User: The target is the AraC family ligand binding domain-containing protein from Mycobacterium tuberculosis.

Target sequence: MSENSHHRLATTSLTLPPGARIERHRHPSHQIVYPSAGAVSVTTHAGTWITPVNRAIWIPAGCWHQHKFHGHTQFHGVALDPQRYRGGPATPTVLAVNPLMRELIIACSVSYTHL

Starting nanobody, numbered sequentially along the chain: QVQLQESGGGLVQAGGSLRLSCAASGNIDNIEEIGWYRQAPGKEREFVAGIKRSGGTEYADSVKGRFTISRDNAKNTVYLQMNSLKPEDTAVYYCAVRERNRWLGVYIYYYWGQGTQVTVSS

This is the structural model for those sequences.
């Protein structure tokens, strides 16, 4: 039985057309942004990153950011409570995403625990 | 797919008025909110006004009292009445379909028009 628990990870999965945008915002959680299809750009005070399907971006808690989508995109967001997850980069950081990590991100963001 | 087409832009003297139209077509049955945005040269696109299907409205502080957004659901058209125009209002005006994502707590802007130029001369 799969279960989506508010005590583990807060996740979202969105299907977005080309040209879509998520407005500038911040929140108190760390965030991992990953496109399983398409590409997403992330703009912060430190610059703009474009993440294709083999990359994700880490956005530290409290960091102002916005997203733009340049093609049909499957957007996955994973939010991590900084009180529970104290590791991780202090600045926006691009992460490599291997095939195992890709499948884990997708599985978590569609609210299922496999196995 | 949703197509948005703006019209009604042009050149106007400061203190004048313009009315912009945003006509929506395509798969429009589920559109809840349409908003107006503007982008001056060298600046980022900024929110101007938004309207819900129910008629609820929101305005940027810079345009409150001067601009009025309205919606004709039968024509699938949203209007922006712009009065007391200032040179600072000079920009390309875009309409967009947006939804507030309850999980993220922010707006997602799904579709954009091609834009209409508004130029306010002093």
């Amino acid at each position: 039985m799969s279960e989506n628990s508010h005590h583990r990870l807060a996740t979202t999965s969105l299907t977005l057309p080309p040209g879509a945008r998520i407005e500038r915002h911040r929140h108190p959680s760390h965030q991992i942004v990953y496109p399983s299809a398409g590409a997403v750009s992330v703009t912060t005070h430190a610059g703009t990153w474009i993440t294709p399907v083999n990359r994700a971006i880490w956005i530290p808690a409290g960091c102002w950011h916005q997203h733009k989508f340049h093609g049909h995109t499957q957007f996955h967001g994973v939010a991590l409570d900084p009180q529970r997850y104290r590791g991780g980069p202090a600045t926006p950081t691009v992460l490599a995403v291997n095939p195992l990590m890709r499948e884990l991100i997708i599985a978590c963001s569609v609210s299922y625990t496999h196995l | 797919q949703v197509q948005l087409q703006e019209s009604g832009g042009g050149l106007v003297q400061a203190g004048g008025s313009l009315r912009l139209s945003c006509a929506a077509s395509g798969n429009i049955d589920n559109i809840e909110e349409i908003g107006w945005y503007r982008q001056a040269p060298g600046k980022e696109r900024e929110f101007v006004a938004g309207i819900k299907r129910s008629g609820g409205t929101e305005y940027a502080d810079s345009v409150k009292g001067r601009f009025t957004i309205s919606r004709d659901n039968a024509k699938n058209t949203v209007y922006l009445q712009m009065n007391s125009l200032k040179p600072e209002d000079t920009a390309v005006y875009y309409c967009a379909v947006r939804e507030r994502n309850r999980w993220l707590g922010v707006y997602i802007y799904y579709y954009w028009g091609q834009g209409t130029q508004v130029t306010v001369s002093s």

All structures and binding outcomes here are computed, and none is measured.

Does Val106→Arg give stronger binding than the starting design?

Reply: No, predicted binding weakens, so the starting design remains the current lead. Val106, in the binder's CDR3, rests against target Glu23 and His25. Arginine keeps only His25, and the neighboring binder residue Tyr107 loses its hold on Glu23, including a backbone-to-backbone hydrogen bond. The long side chain probably disturbs that pairing.

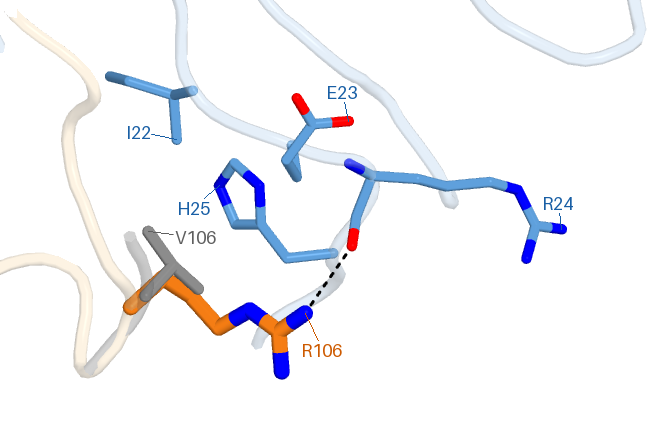
Val106→Arg near target Glu23 and His25, with the old side chain gray, the new one orange and target residues blue. Only one of the repeated predictions is pictured each time, with dashes for its possible hydrogen bonds; a bond that most other predictions lack is treated as absent in the text.

User: Does the Tyr109→Thr mutant bind less well?

Reply: No, it is predicted to bind better and becomes the current lead. Threonine keeps this CDR3 position's backbone pairing with target Arg21 but gives up tyrosine's contacts with target Glu23. Binder Tyr107 also drops one hydrogen bond to Glu23, and binder Tyr110 trades target Leu16 for Ala20. These contacts don't explain the gain, though threonine's preference for an extended backbone may suit pairing with a target strand.

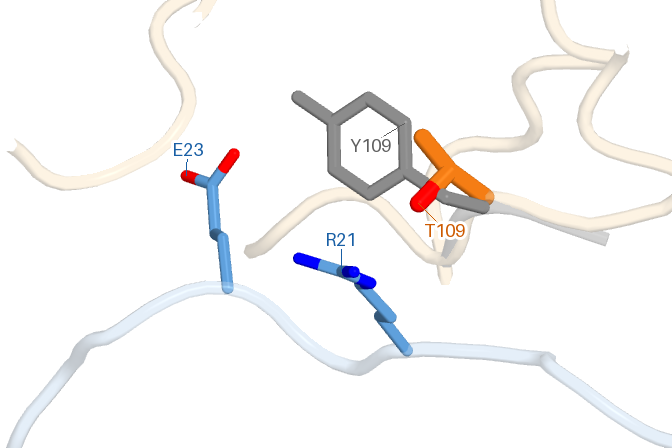
Tyr109→Thr beside target Arg21 and Glu23.

User: Leu104→Gly/Val106→Thr/Thr109→Leu: good idea or bad idea for binding?

Reply: Bad idea, as predicted binding drops. Glycine gives up leucine's contact with target Ile22. Binder Thr106 stays against target His25 and hydrogen-bonds to the backbone of target Glu23, which binder Leu109 and framework Tyr37 now also reach. The lost hydrophobic contact may outweigh these additions, but the three replacements can't be separated.

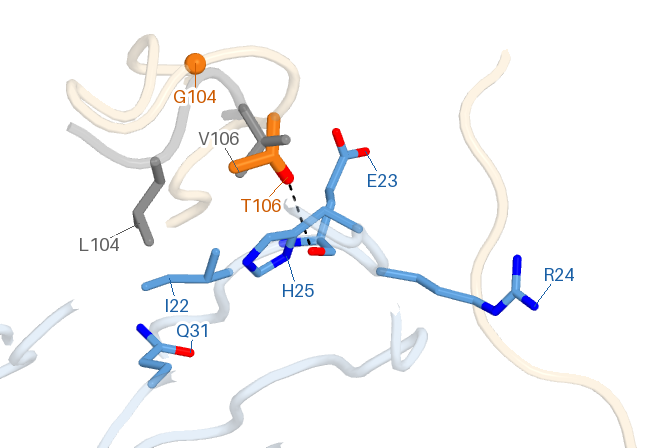
Leu104→Gly and Val106→Thr with target Ile22, Glu23 and His25.

User: Does Trp103→Asp strengthen binding?

Reply: No, modelled binding about matches the current lead, which stays. This CDR3 tryptophan covers a broad target patch, including Ala10 to Thr12, Gln31 and Gly77 to Ala79. Aspartate touches only Ala10 and Thr12, but pairs backbones with the first and hydrogen-bonds to the second. Binder Leu104 also reaches Thr12, and binder Tyr37 bonds to target Glu23. These additions seem to offset the lost aromatic surface.

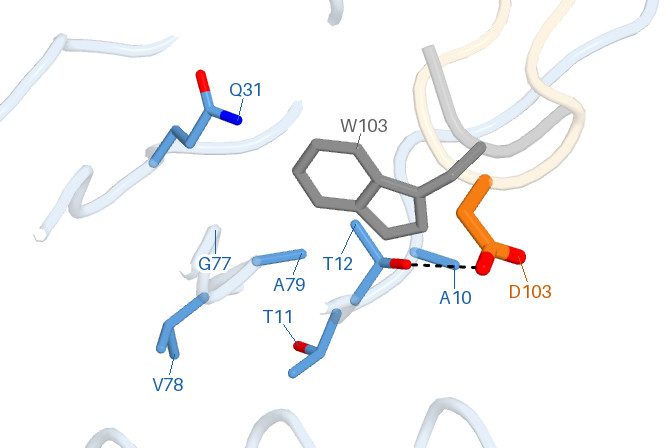
Trp103→Asp among target Ala10, Thr11, Thr12 and Gln31.

User: Is Ile108→Ala/Thr109→Arg a weaker binder than the current lead?

Reply: Yes, it is predicted to be far weaker. In the lead, binder Ile108 leans on target Ile22 and binder Thr109 pairs with target Arg21. The mutant has no reliable docking position, so its contacts are unknown. Alanine offers less hydrophobic surface and arginine brings a positive charge near Arg21, and either could hurt.

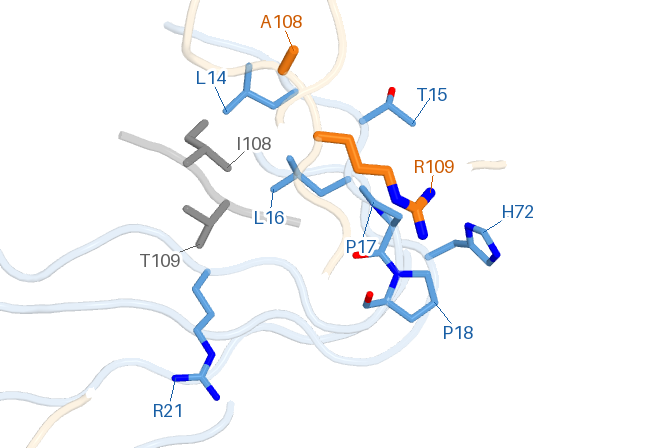
Ile108→Ala/Thr109→Arg laid onto the earlier design's pose, near target Leu14, Leu16 and Arg21.

User: Is Ile108→Trp a good or bad idea?

Reply: Bad idea, with a steep fall in expected binding. Isoleucine's contact with target Ile22 gives way to a complex that can't be placed with confidence. Tryptophan is also hydrophobic, so the likely problem is its bulk beside the target strand.

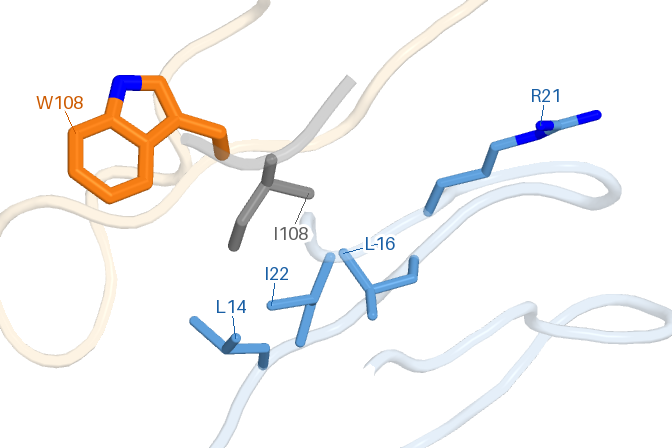
Ile108→Trp overlaid on the earlier design's pose, with target Leu14, Leu16 and Ile22.

User: Does Tyr110→Val improve on the current lead?

Reply: No, computed binding weakens. The CDR3 tyrosine spans target Pro17 and Ala20, whereas valine reaches only Pro17. Binder Tyr37 gains a hydrogen bond to target Glu23, but that apparently doesn't replace the ring's wider coverage.

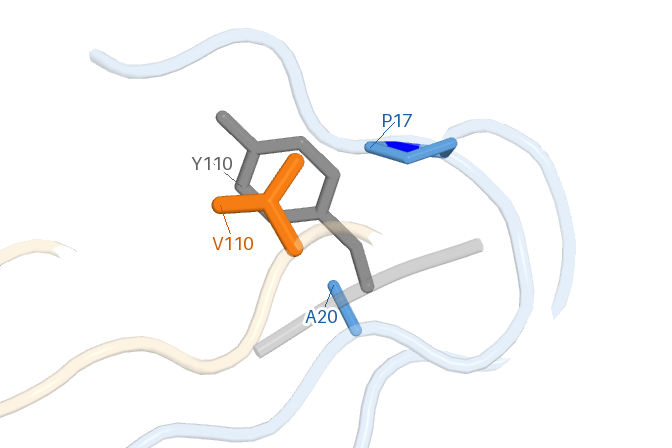
Tyr110→Val next to target Pro17 and Ala20.

User: Does Leu104→Tyr/Ile108→Tyr/Tyr110→Ser bind less well?

Reply: Yes, much less well by prediction, and no dependable binding arrangement emerges. Both aliphatic side chains that touch target Ile22 become rings, while the ring over target Pro17 and Ala20 shrinks to serine. Crowding and lost coverage are both plausible, and no single replacement can be blamed.

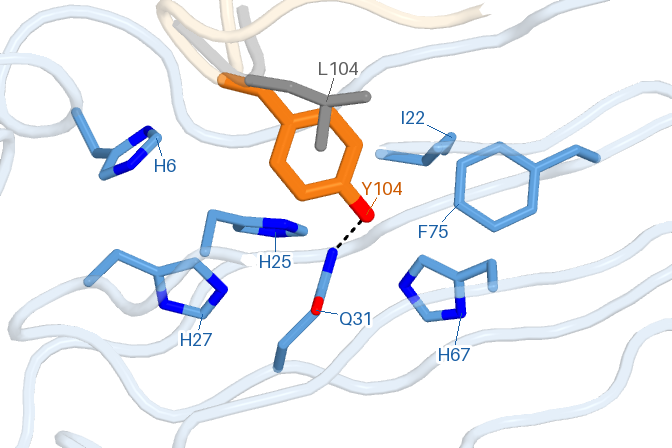
Leu104→Tyr with target Ile22, His25, Gln31 and Phe75.

User: Good or bad for binding: Trp103→Tyr/Val106→Arg/Tyr107→Arg?

Reply: Bad, since predicted affinity drops. The binder shifts on the target. Its Tyr103 hydrogen-bonds to target Gln31 and its Arg106 to the backbone of target Arg26, but Arg107 only grazes the target, without tyrosine's backbone pairing to Glu23. Binder Leu104 leaves target Ile22, and framework Trp112 loses its bond to target Gly19. The new contacts appear to be a poor exchange for the old alignment.

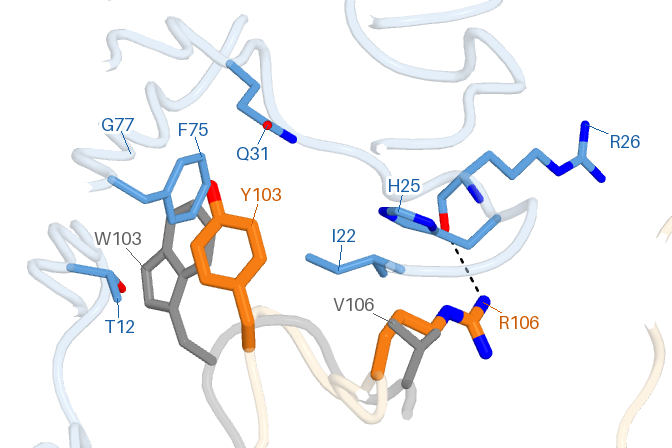
Trp103→Tyr and Val106→Arg with target Ile22, His25, Arg26 and Gln31.

User: Does Ile108→Tyr by itself bring stronger binding?

Reply: No, predicted binding weakens sharply. Tyrosine touches more of the target, adding Leu14 and Leu16 to Ile22, and binder Tyr37 gains contact with target Glu23. However, binder Leu104 comes off Ile22 and binder Val106 off Glu23. Together with the tryptophan result, this suggests that a ring at 108 pushes its CDR3 neighbors out of place.

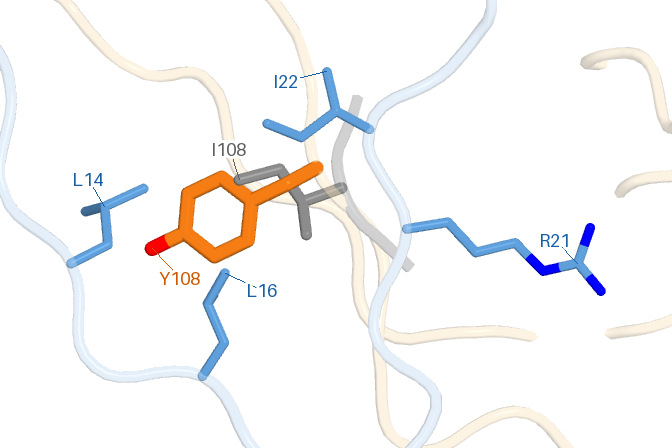
Ile108→Tyr among target Leu14, Leu16 and Ile22.

User: Does Leu104→Val/Tyr107→His/Thr109→Met bind less well than the current lead?

Reply: Yes, far less well in the prediction. The three original residues hold target Ile22, Glu23 and Arg21 respectively, and the mutant finds no convincing placement. Changing them together may unsettle CDR3 along this stretch, but there are no trustworthy contacts to show how.

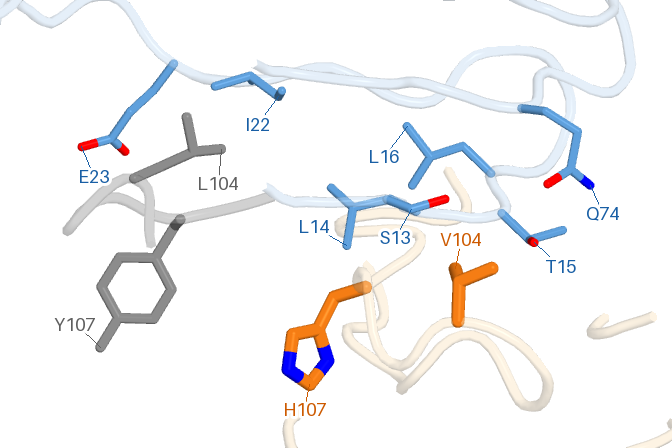
Leu104→Val and Tyr107→His laid onto the earlier design's pose, with target Leu14, Ile22 and Glu23.

User: Asp29→Ser/Trp103→Asp/Ile108→Val: good idea or bad?

Reply: Good idea. Predicted affinity rises, and this becomes the current lead. Binder Asp103 again bonds to target Ala10 and Thr12, with the same added contacts from binder Leu104 and Tyr37. The smaller Val108 keeps target Ile22, and position 29, in CDR1, has no lasting target contact before or after. Trp103→Asp alone is about neutral, so the gain probably involves one or both of the other replacements, though the contacts don't say which.

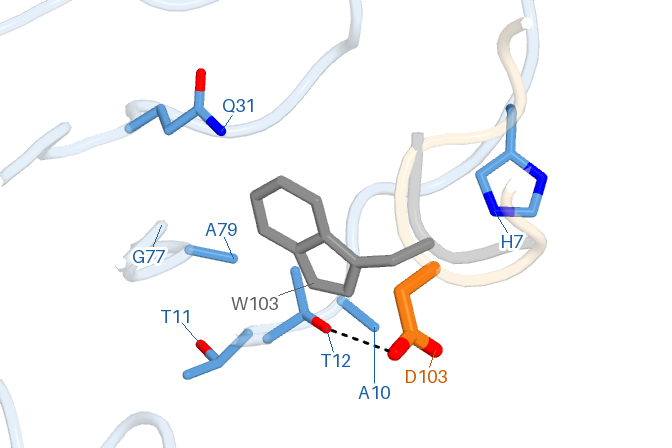
Trp103→Asp with target His7, Ala10 and Thr12.

User: Does Leu104→Gln bind more strongly than this new lead?

Reply: No, modelled binding weakens. Leucine bridges target Thr12 and Ile22. Glutamine keeps Thr12 and hydrogen-bonds to target Gln31, but leaves Ile22. At target Glu23, a bond from binder Tyr107 appears and the one from binder Tyr37 goes. A polar amide seems a poor substitute for hydrophobic contact with Ile22.

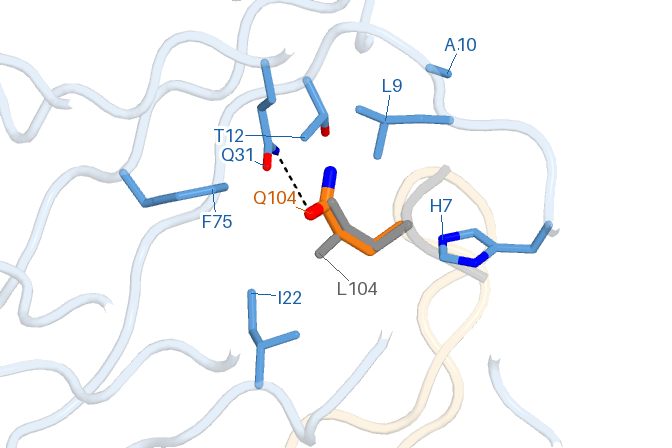
Leu104→Gln with target Thr12, Ile22 and Gln31.

User: Is Arg98→Gly/Thr109→Asp the weaker binder?

Reply: Yes, its predicted binding is far weaker, with no credible bound arrangement. In the lead, CDR3 Arg98 just brushes target Glu23 and Thr109 pairs with target Arg21. Removing a positive charge and adding a negative one near Glu23 could be unfavorable, and glycine may loosen the base of the loop. Neither explanation is tested separately.

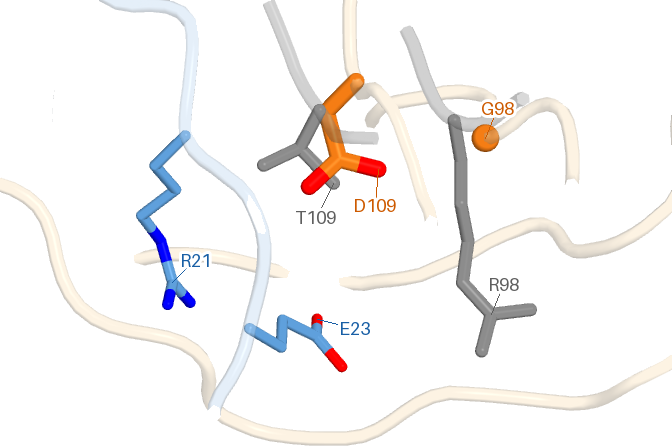
Arg98→Gly/Thr109→Asp near target Arg21 and Glu23.

User: Is Glu99→Arg/Tyr111→Trp good or bad for binding?

Reply: Good, as expected affinity rises, making it the current lead. CDR3 position 99 has no persistent target contact with either residue, and Trp111 rests on target Pro17 as tyrosine does. The new contacts are elsewhere: binder Arg98 forms a salt bridge with target Glu23, and binder Arg100 forms one with Glu3 in a target helix. Reversing the charge between these arginines may free them to reach the target, but the larger ring could also contribute.

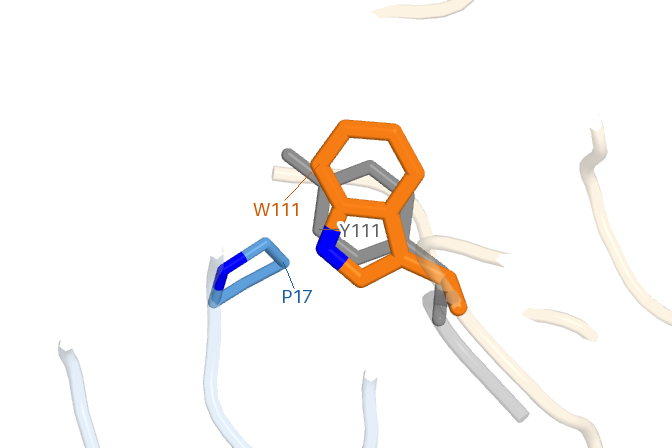
Tyr111→Trp beside target Pro17.

User: Does Gly105→Thr/Tyr107→Lys give stronger binding?

Reply: No, computed binding weakens greatly. Binder Lys107 keeps tyrosine's backbone pairing and contact with target Glu23. Gly105 lightly touches target Asn4 and His7, while threonine holds no stable contact and the binder shifts. Binder Arg100 loses its salt bridge to target Glu3, and binder Arg102 its backbone bond to His7. The loop may need glycine's flexibility, although the lost ring could matter too.

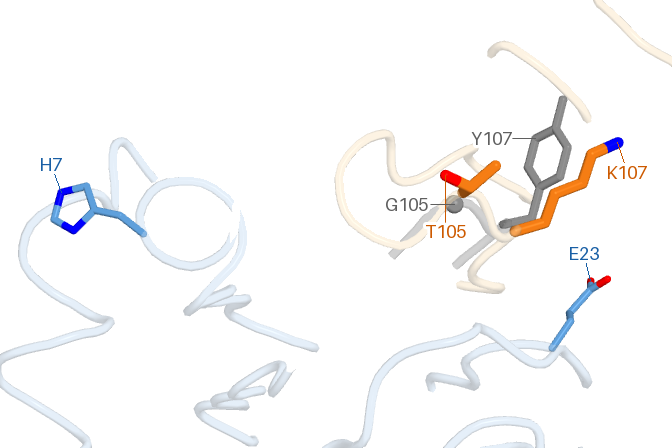
Gly105→Thr/Tyr107→Lys with target His7 and Glu23.

User: Does Gly105→Ala/Tyr107→Ser bind less well?

Reply: Yes, predicted binding is far poorer. Binder Ala105 touches target His7, and Ser107 keeps the pairing with target Glu23. Binder Glu44 and Tyr110 pick up target Gln66 and Ala20 respectively, yet the links from binder Arg100 to target Glu3 and from binder Arg102 to His7 break again. This also fits a need for glycine, but both mutants remove Tyr107 as well, so the cause stays open.

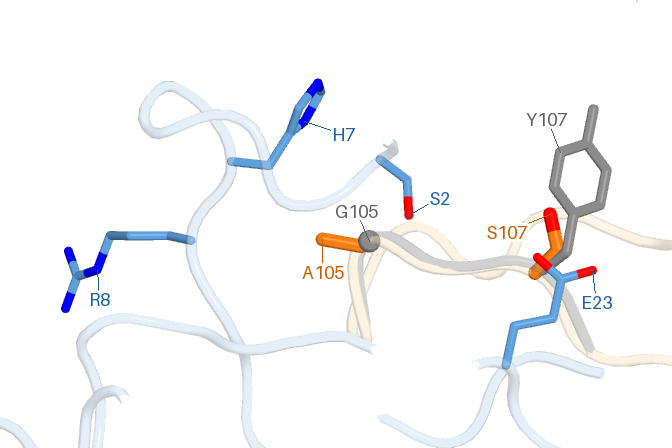
Gly105→Ala/Tyr107→Ser with target His7, Arg8 and Glu23.

User: Arg102→Lys/Leu104→Val: good idea or bad idea?

Reply: Bad idea, as predicted binding drops. Lysine keeps the charge but loses arginine's backbone bond to target His7, and valine keeps target Ile22 but no longer reaches Thr12. Binder Arg100 also leaves target Glu3, and binder Val106 slips off target Glu23. Even conservative replacements seem able to unseat this part of CDR3, though their shares are unknown.

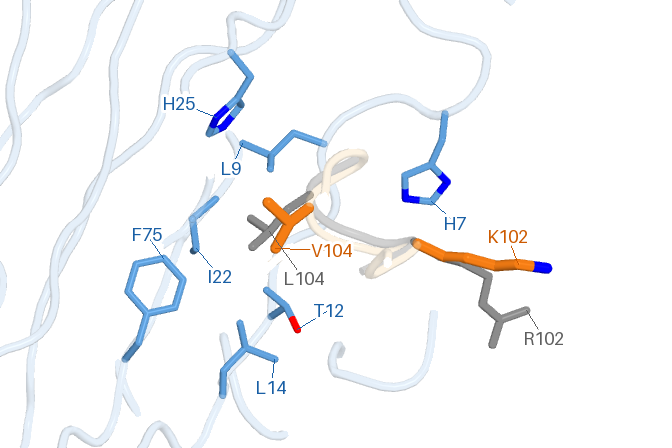
Arg102→Lys/Leu104→Val with target His7, Thr12 and Ile22.

User: Which design is best overall, and what does this target want from a binder?

Reply: The best carries Asp29→Ser/Glu99→Arg/Trp103→Asp/Ile108→Val/Tyr109→Thr/Tyr111→Trp. It is predicted to bind far better than the starting design, with a confidently modelled interface.

Final sequence: QVQLQESGGGLVQAGGSLRLSCAASGNISNIEEIGWYRQAPGKEREFVAGIKRSGGTEYADSVKGRFTISRDNAKNTVYLQMNSLKPEDTAVYYCAVRRRNRDLGVYVTYWWGQGTQVTVSS

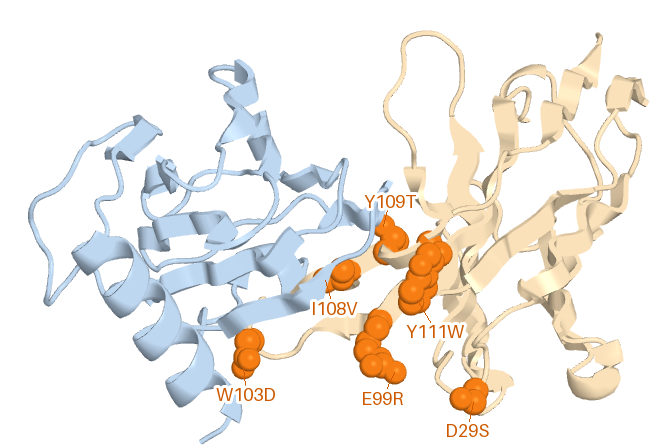
The whole final complex, with the target pale blue, the binder pale orange and side chains that differ from the start as orange spheres.

The predictions favor a CDR3 that lies along target Arg21 to Glu23, held by backbone hydrogen bonds from binder positions 107 and 109, with threonine preferred to tyrosine at 109. Around target Ile22 they favor aliphatic side chains, leucine at 104 and valine or isoleucine at 108, with Val106 against target His25. Rings suit binder positions 110 and 111 over target Pro17, and framework Trp112 adds a bond to target Gly19.

The favored polar contacts are binder Arg98 and Tyr37 to target Glu23, binder Arg100 to target Glu3, and the backbone of binder Arg102 to target His7. Position 103 accepts either a broad tryptophan or an aspartate that bonds to target Ala10 and Thr12.

The predictions argue against aromatic bulk at 108, arginine at 106, glutamine at 104 and trimming Tyr110 to valine. Gly105 and Tyr107 are best kept, although they are only tested in combinations. Extra contacts are not favored when they come at the cost of the backbone pairing or the hydrophobic fit around target Ile22.